Substitutions in an antibody Fv against ribosomal protein bS18

The starting design was a 227-residue antibody Fv, modelled against helices and adjoining loops of the bacterial small ribosomal subunit protein bS18. All structures and binding effects here are computed predictions, not experimental findings.

Target: MNPRDRRKFKPCSFCADKIDDLDYKDTIRLKRYLTERGKIIPRRITGNCSFHQRILAQAVKKARENALISYIFEG

Starting design: VH: QVQLQESGPGLVKPSQTLSLTCSFSGFSLSDPGMDVGWIRQPSGKGLEWLAHILPYDYKDYNPSLKSRLTISKDTSKNQVSLKITSVTAADTAVYFCARSDLGRRGILDWGQGTLVTVSS VL: DIQMTQSTSSLSASVGDRVTITCRASQDVRNRVSWYQQKPGKAVKLLIYYASNLQSGVPSRFSGSGSGTDYTLTISSLQQEDFATYFCLQYYSLPLTFGQGTKLEIK

Predicted structure:
């Protein structure tokens, strides 16, 4: 079995952990879904559902605006 | 069965670089949602978190030691390494590697620890 | 940095006793507290996570409670194998910080 095929069947970790809300100040949780440069990892890789990916994106944007998380601009 | 095993030099002279390796089984660094990090415990003292590497290569270091620490991973060997530069006697401790789920459960599994002594 | 304080460094108790160990955070840690058991020569073992959730495989005599800044680990009926050092961890904010530990000894 191809390892990449296994990635397509990941359950959403937020759903599995029953996470209803995502605080932008909770940088430990947010950083789990970021690259080394601070980019948000796509859903196809993480398995996050669309609802939680939207919440994640909103929280990360707010965390960046408040200087809690760095983002290295690539251009 | 998750297992983590630390490997280190045992004895290091002051000013040298301390290199530690964590070898693990029962999970893969390519699996999302898992992070690996390092904690130390000097004799008779409390535990001190040093660094971790998160599933997609985000790294965090304890700011009190940040300039001296480098954490890295080798996914193909299921290994995570820590380097601490310019060691002194204050770096003498038992060093643990650990698997974590910091979004939910904290530190899940610890290695047995390896003693590193910094002495002339 | 968030400090975690375990004011009791050692505690004497007998088999069958109910034991409580308290951990106080210097600020609200939003229940991101876990409790650990450390014995010499053994791997550190997770007991309680997110303040009150019992880790799989941990005996039900262990429980956790608390919120905000005050958190408690309870052993309802102490067993011979429970004599160890216990410490808390906050994982709300980096750096991760630990309580100093409470050594539970046989009276």
């Amino acid at each position: 079995m191809n390892p990449r095929d296994r990635r397509k069947f990941k359950p959403c970790s937020f759903c599995a952990d029953k996470i209803d809300d995502l605080d932008y100040k909770d940088t430990i949780r947010l950083k789990r879904y970021l690259t080394e440069r601070g980019k948000i990892i796509p859903r196809r890789i993480t398995g996050n559902c669309s609802f939680h990916q939207r919440i994640l994106a909103q929280a990360v944007k707010k965390a960046r605006e408040n200087a809690l998380i760095s983002y290295i601009f690539e251009g | 069965q998750v297992q983590l095993q630390e490997s280190g030099p045992g004895l290091v002279k002051p000013s040298q670089t301390l290199s530690l390796t964590c070898s693990f089984s029962g999970f893969s660094l390519s699996d999302p949602g898992m992070d690996v990090g390092w904690i130390r415990q000097p004799s008779g003292k409390g535990l001190e978190w040093l660094a971790h590497i998160l599933p997609y290569d985000y790294k965090d270091y304890n700011p009190s030691l940040k300039s001296r620490l480098t954490i890295s991973k080798d996914t193909s060997k299921n290994q995570v390494s820590l380097k601490i530069t310019s060691v002194t006697a204050a770096d003498t401790a038992v060093y643990f590697c650990a698997r974590s789920d910091l979004g939910r459960r904290g530190i899940l599994d610890w290695g047995q620890g390896t003693l590193v002594t910094v002495s002339s | 940095d968030i400090q975690m304080t375990q004011s009791t460094s050692s505690l004497s108790a007998s088999v069958g006793d109910r034991v409580t160990i308290t951990c106080r955070a210097s600020q609200d840690v939003r229940n991101r507290v876990s409790w650990y058991q450390q014995k010499p020569g053994k791997a550190v073992k997770l007991l309680i996570y997110y303040a009150s959730n019992l880790q799989s495989g941990v005996p039900s005599r262990f429980s956790g409670s608390g919120s905000g800044t005050d958190y408690t680990l309870t052993i309802s009926s102490l067993q011979q194998e429970d004599f160890a050092t216990y410490f808390c961890l906050q994982y709300y904010s980096l750096p991760l910080t630990f309580g100093q530990g409470t050594k539970l000894e046989i009276k």

Numbering is sequential along each chain; binder residues are marked VH or VL, and unmarked residues are the target's. In CDR-H2, VH Y56 lay against I41, I45 and T46, and VH Y58 against K31, L34 and T35. Salt bridges joined VH D35 and VH D101 to R32, VH D60 to K31, VH K59 to E36, VH R104 to D17, VL R30 to D23 and VL R32 to D26. VH L102 and VL L94 rested on I28.

Trial 1 changed D to G at VH position 57, where the aspartate grazed E36. The substitution was predicted to improve affinity and was carried forward. Glycine only brushed L34, T35 and E36, while VH L54 gained contact with R32 and VH P32 eased off K10. Removing a negative charge near E36, or freeing the loop backbone, may have helped.

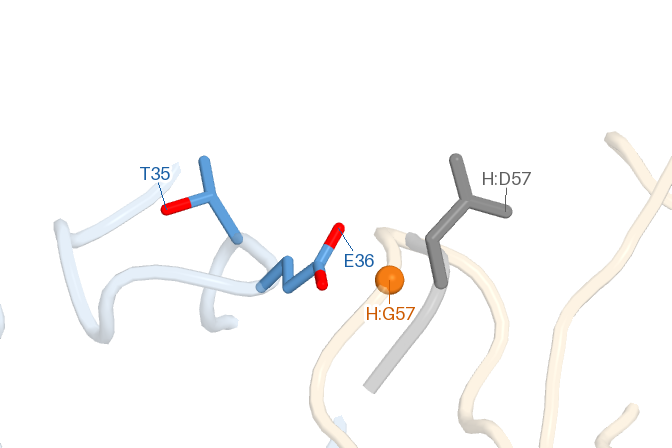
D to G at VH position 57, with the old side chain gray, the new residue orange and target T35 and E36 blue. Here and below, any dashes link polar atoms that lie close in one sampled model; the description keeps to bonds found in a majority of the models.

Trial 2 changed P to E at VH position 55, which had lightly touched R32. It was modelled as affinity-neutral and set aside. The glutamate formed salt bridges with K10 and R32, but VH G33 lost its backbone hydrogen bond to R32, possibly cancelling the gain.

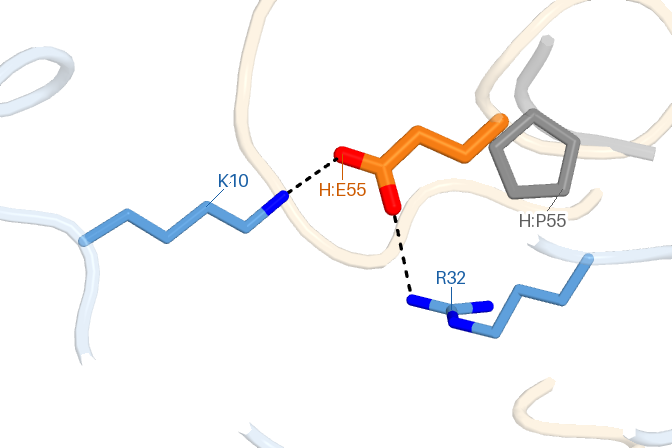
P to E at VH position 55, with target K10 and R32.

Trial 3 combined Y to A at VH position 56 with D to A at VH position 60. The tyrosine had covered I41, I45 and T46, and the aspartate had paired with K31. This binder likely ranked below the best design so far. VH A56 touched Y33, L34 and I41 but missed I45 and T46, and VH A60 made no lasting contact. Either loss could have been responsible.

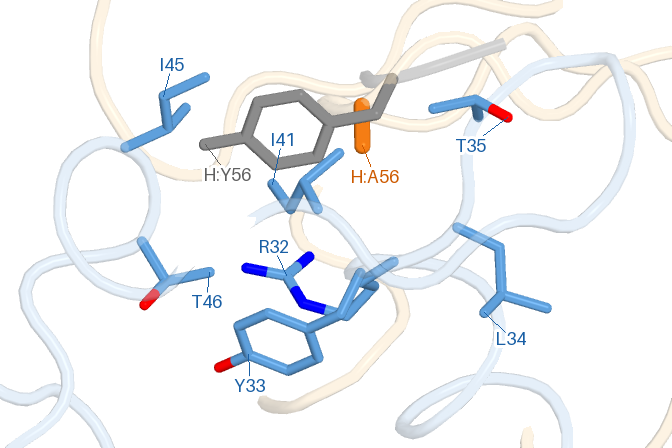
Y to A at VH position 56, with target Y33, L34, I41, I45 and T46.

Trial 4 changed L to V at VH position 54, which lay against K31 and R32, and Y to K at VH position 56, over the I41 patch. Predicted affinity weakened greatly. The pose shifted, the valine packed only against R32, and the lysine merely grazed E36. VH Y58 also left L34 and G38. A charged chain probably suited the largely nonpolar patch poorly, though the valine may have contributed.

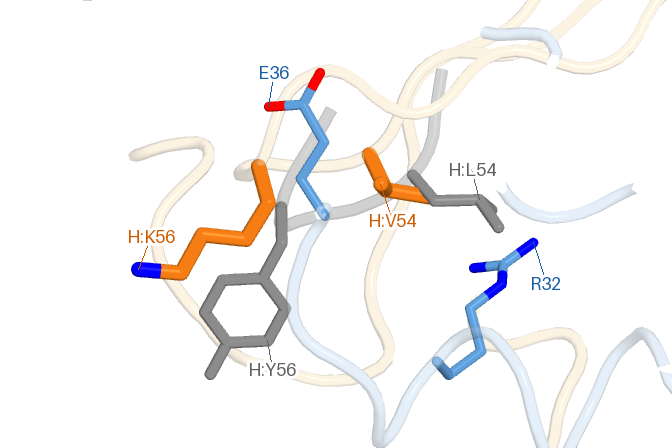
Y to K at VH position 56 and L to V at VH position 54, with target R32 and E36 and the old binder laid onto the new pose.

Trial 5 changed P to G at VH position 55, at the edge of R32, and Y to L at VH position 56, on I41, I45 and T46. The pair was computed to be strongly affinity-reducing. Glycine made no stable contact, and leucine reached only I41. Nonpolar character may have been insufficient without the ring's reach, and glycine may have loosened the loop.

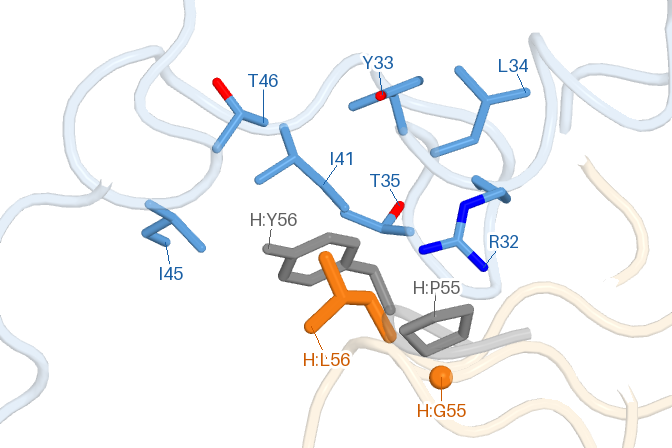
Y to L at VH position 56 and P to G at VH position 55, with target R32, I41, I45 and T46.

Trial 6 changed L to I at VL position 96, which had brushed I28. The binder likely ranked alongside the best design so far, which stayed in place. Isoleucine made no persistent contact, and there had apparently been little to lose.

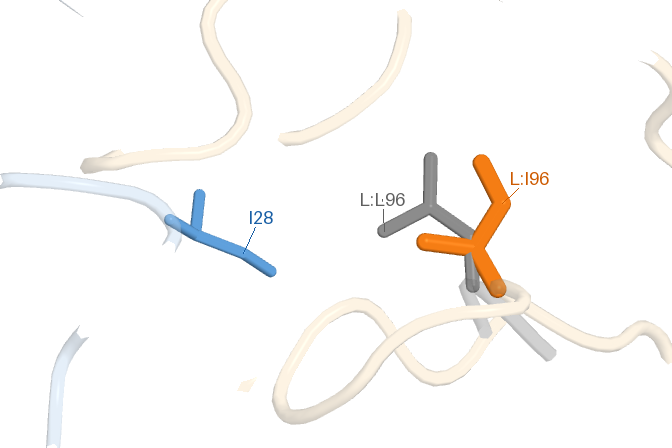
L to I at VL position 96, with target I28.

Trial 7 changed D to S at VH position 101, a salt-bridge partner of R32, and L to T at VL position 96, on the fringe of I28. The substitutions were predicted to weaken affinity. Serine hardly reached R32, and threonine held no contact. The lost charge pair was a plausible cause, although the more polar VL residue could also have mattered.

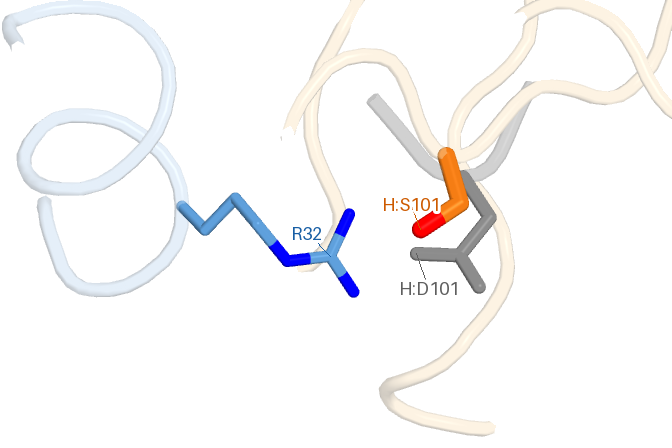
D to S at VH position 101, with target R32.

Trial 8 changed P to Q at VH position 32, which skimmed K10, and Y to Q at VH position 56, on the I41 patch. The modelled effect was affinity-reducing. In a shifted pose, both glutamines hydrogen-bonded to the target backbone and VH Q32 met I41, but VH Y58 lost L34 and G38. The new polar contacts seemingly did not repay the lost aromatic packing.

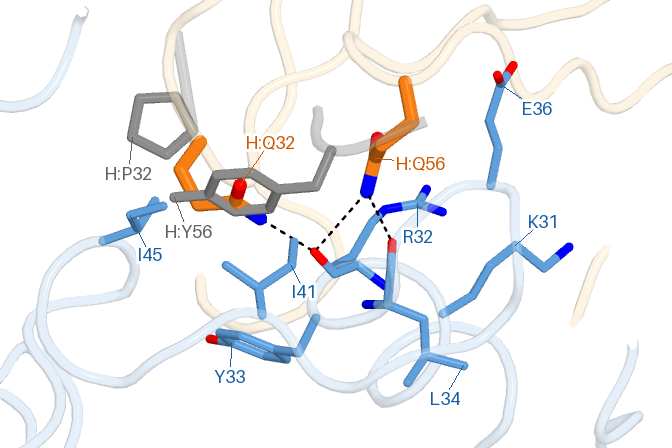
Y to Q at VH position 56 and P to Q at VH position 32, with target R32, L34, E36 and I41.

Trial 9 changed Y to S at VH position 58, whose ring lay across K31, L34, T35, G38 and I69. With serine, the binder likely ranked below the best design so far. Serine hydrogen-bonded to the backbone of L34 and T35, but the ring's packing and the neighbouring salt bridge from VH K59 to E36 disappeared. This single substitution suggested that the tyrosine both covered the surface and positioned its neighbours.

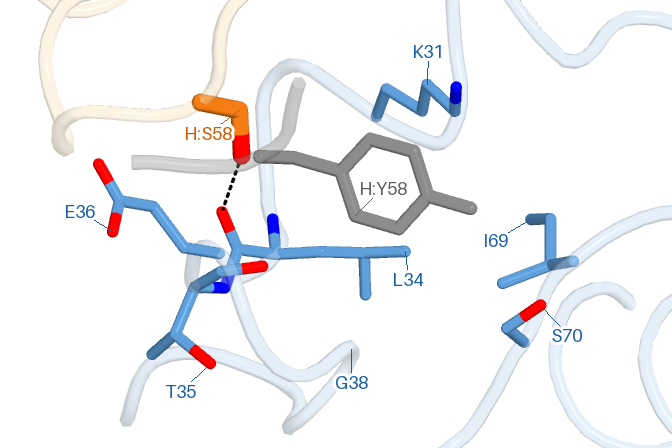
Y to S at VH position 58, with target K31, L34, T35, E36, G38 and I69.

Trial 10 changed D to Q at VH position 60, the partner of K31, and R to D at VL position 32, which paired with D26 but sat near the like-charged R29. Predicted affinity fell sharply. Glutamine scarcely touched K31, and the aspartate found no partner. Losing two salt bridges probably outweighed any relief of repulsion.

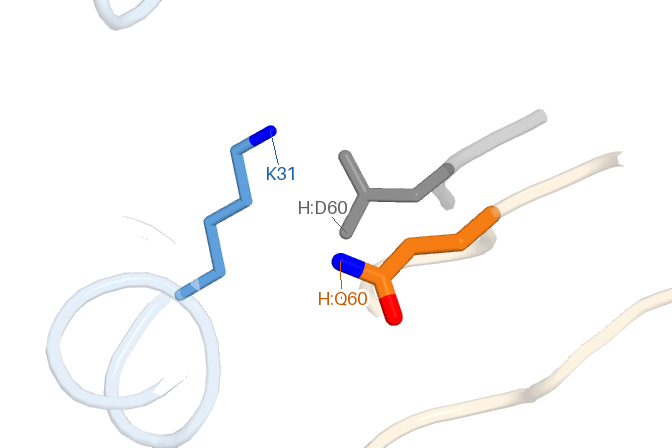
D to Q at VH position 60, with target K31.

Trial 11 changed Y to H at VH position 56, over I41, I45 and T46, and L to D at VL position 94, against I28. The combination was predicted to be affinity-reducing. Histidine retained only I41, while the aspartate traded I28 for a salt bridge with K31. Reduced nonpolar coverage at either site could explain the result.

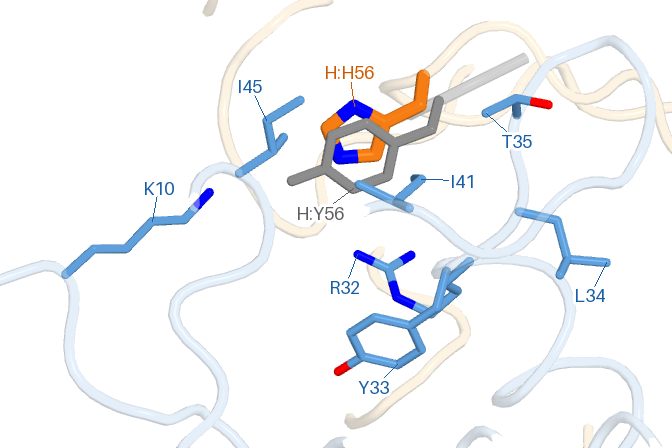
Y to H at VH position 56, with target K10, L34, I41 and I45.

Trial 12 changed I to K at VH position 107, which had no regular target contact, and S to W at VL position 93, which grazed I28. This binder likely ranked above the best design so far, and both substitutions were kept. Tryptophan packed against L68, while lysine stayed off the target. VH D101 lost its salt bridge to R32, and VH R104 moved against R32 despite their like charges. The new nonpolar contact may have driven the gain, but neither substitution was tested alone.

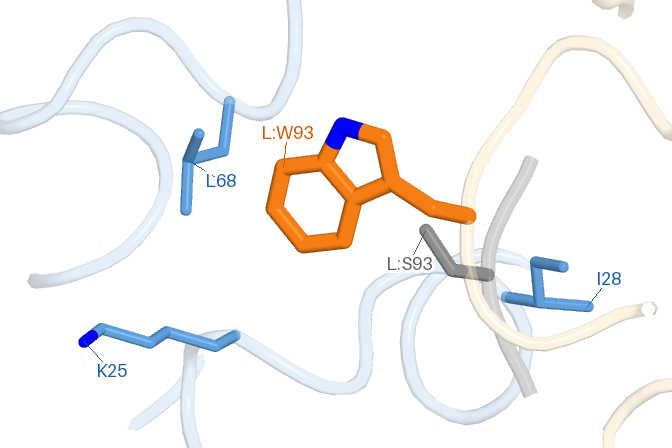
S to W at VL position 93, with target K25, I28 and L68.

Trial 13 changed P to E at VH position 55, by then resting on R32, and L to I at VL position 96, by then clear of the target. Predicted affinity improved, and both were carried forward. Glutamate formed a salt bridge with R32, isoleucine and VH H52 met I28, and VH Y56 hydrogen-bonded to K10. The charge of VH R104 no longer crowded R32, though VH G33 and VH G103 lost backbone hydrogen bonds. Each substitution had earlier been neutral alone, so the benefit probably depended on their pairing or on the changed background.

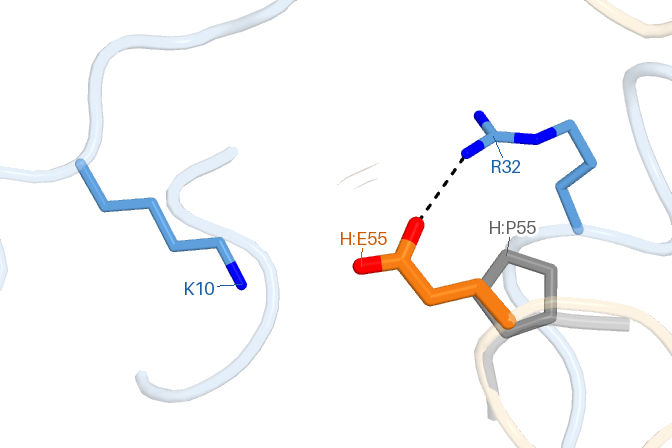
P to E at VH position 55, with target K10 and R32.

Trial 14 changed Y to S at VH position 61, which lay on G75, and Y to H at VL position 91, which brushed I28. The pair was computed to be affinity-neutral and was not kept. Serine lost G75, histidine skimmed D26 and I28, and VL Y50 gained a hydrogen bond to R29. These changes may have been minor or offsetting.

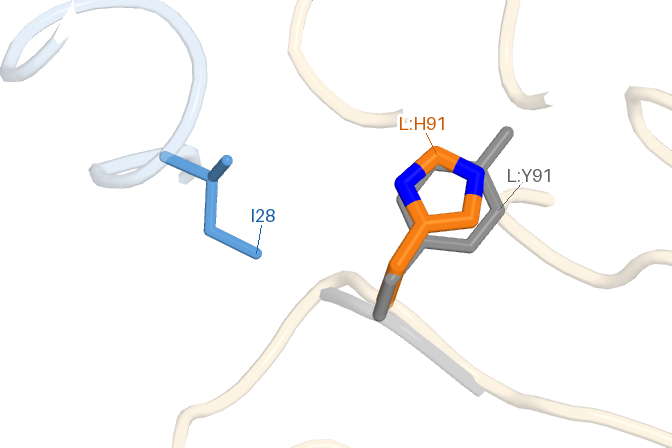
Y to H at VL position 91, with target I28.

Trial 15 changed R to N at VL position 30, salt-bridged to D23, and L to W at VL position 94, seated on I28. The binder likely ranked level with the best design so far, which was retained. Asparagine held D23 through a hydrogen bond, perhaps compensating for the salt bridge. Tryptophan only grazed K31, and the contacts did not explain why leaving I28 cost so little.

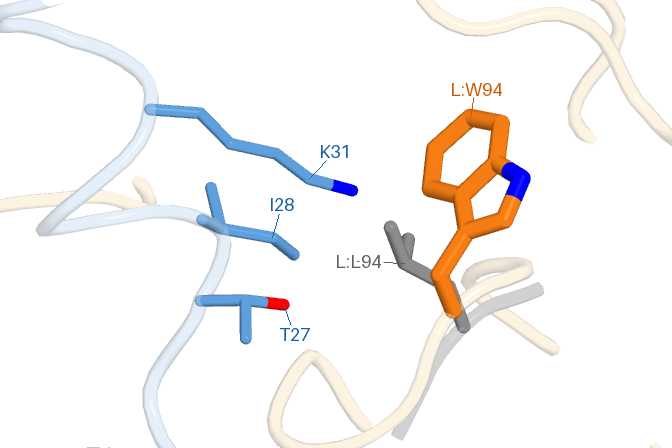
L to W at VL position 94, with target T27, I28 and K31.

The best design overall came from trial 13 and was predicted to bind far better than the start. It carried VH E55, VH G57, VH K107, VL W93 and VL I96.

Final design: VH: QVQLQESGPGLVKPSQTLSLTCSFSGFSLSDPGMDVGWIRQPSGKGLEWLAHILEYGYKDYNPSLKSRLTISKDTSKNQVSLKITSVTAADTAVYFCARSDLGRRGKLDWGQGTLVTVSS VL: DIQMTQSTSSLSASVGDRVTITCRASQDVRNRVSWYQQKPGKAVKLLIYYASNLQSGVPSRFSGSGSGTDYTLTISSLQQEDFATYFCLQYYWLPITFGQGTKLEIK

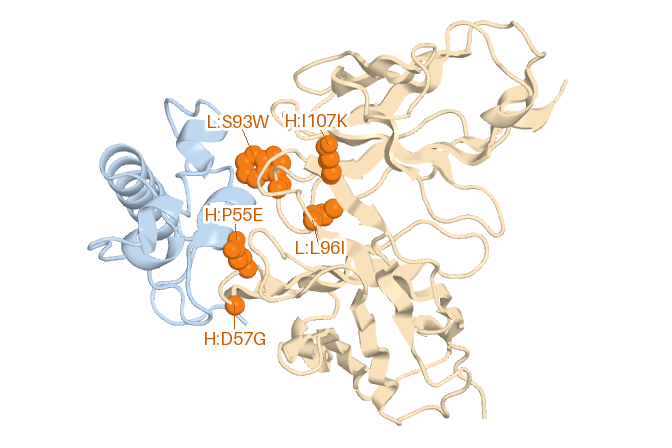
The final complex, with the target pale blue, the binder pale orange and side chains that differ from the start as orange spheres.

The predictions favored tyrosines at VH positions 56 and 58, covering the I41, I45 and T46 patch and the surface around L34. The evidence was most direct at VH position 58. Every design with a smaller, polar or charged replacement at VH position 56 also fared worse, though each carried a second substitution. Between the rings, glycine was preferred to aspartate.

Around that core, the predictions favored complementary charges: acids at VH positions 35 and 55 for R32 and at VH position 60 for K31, and basic residues at VH positions 59 and 104 and VL position 32 for E36, D17 and D26. Nonpolar side chains at VL positions 93, 94 and 96 appeared to suit the region around I28 and L68. The changes to avoid were removing the K31 and D26 salt bridges together and trading broad aromatic packing for new polar contacts.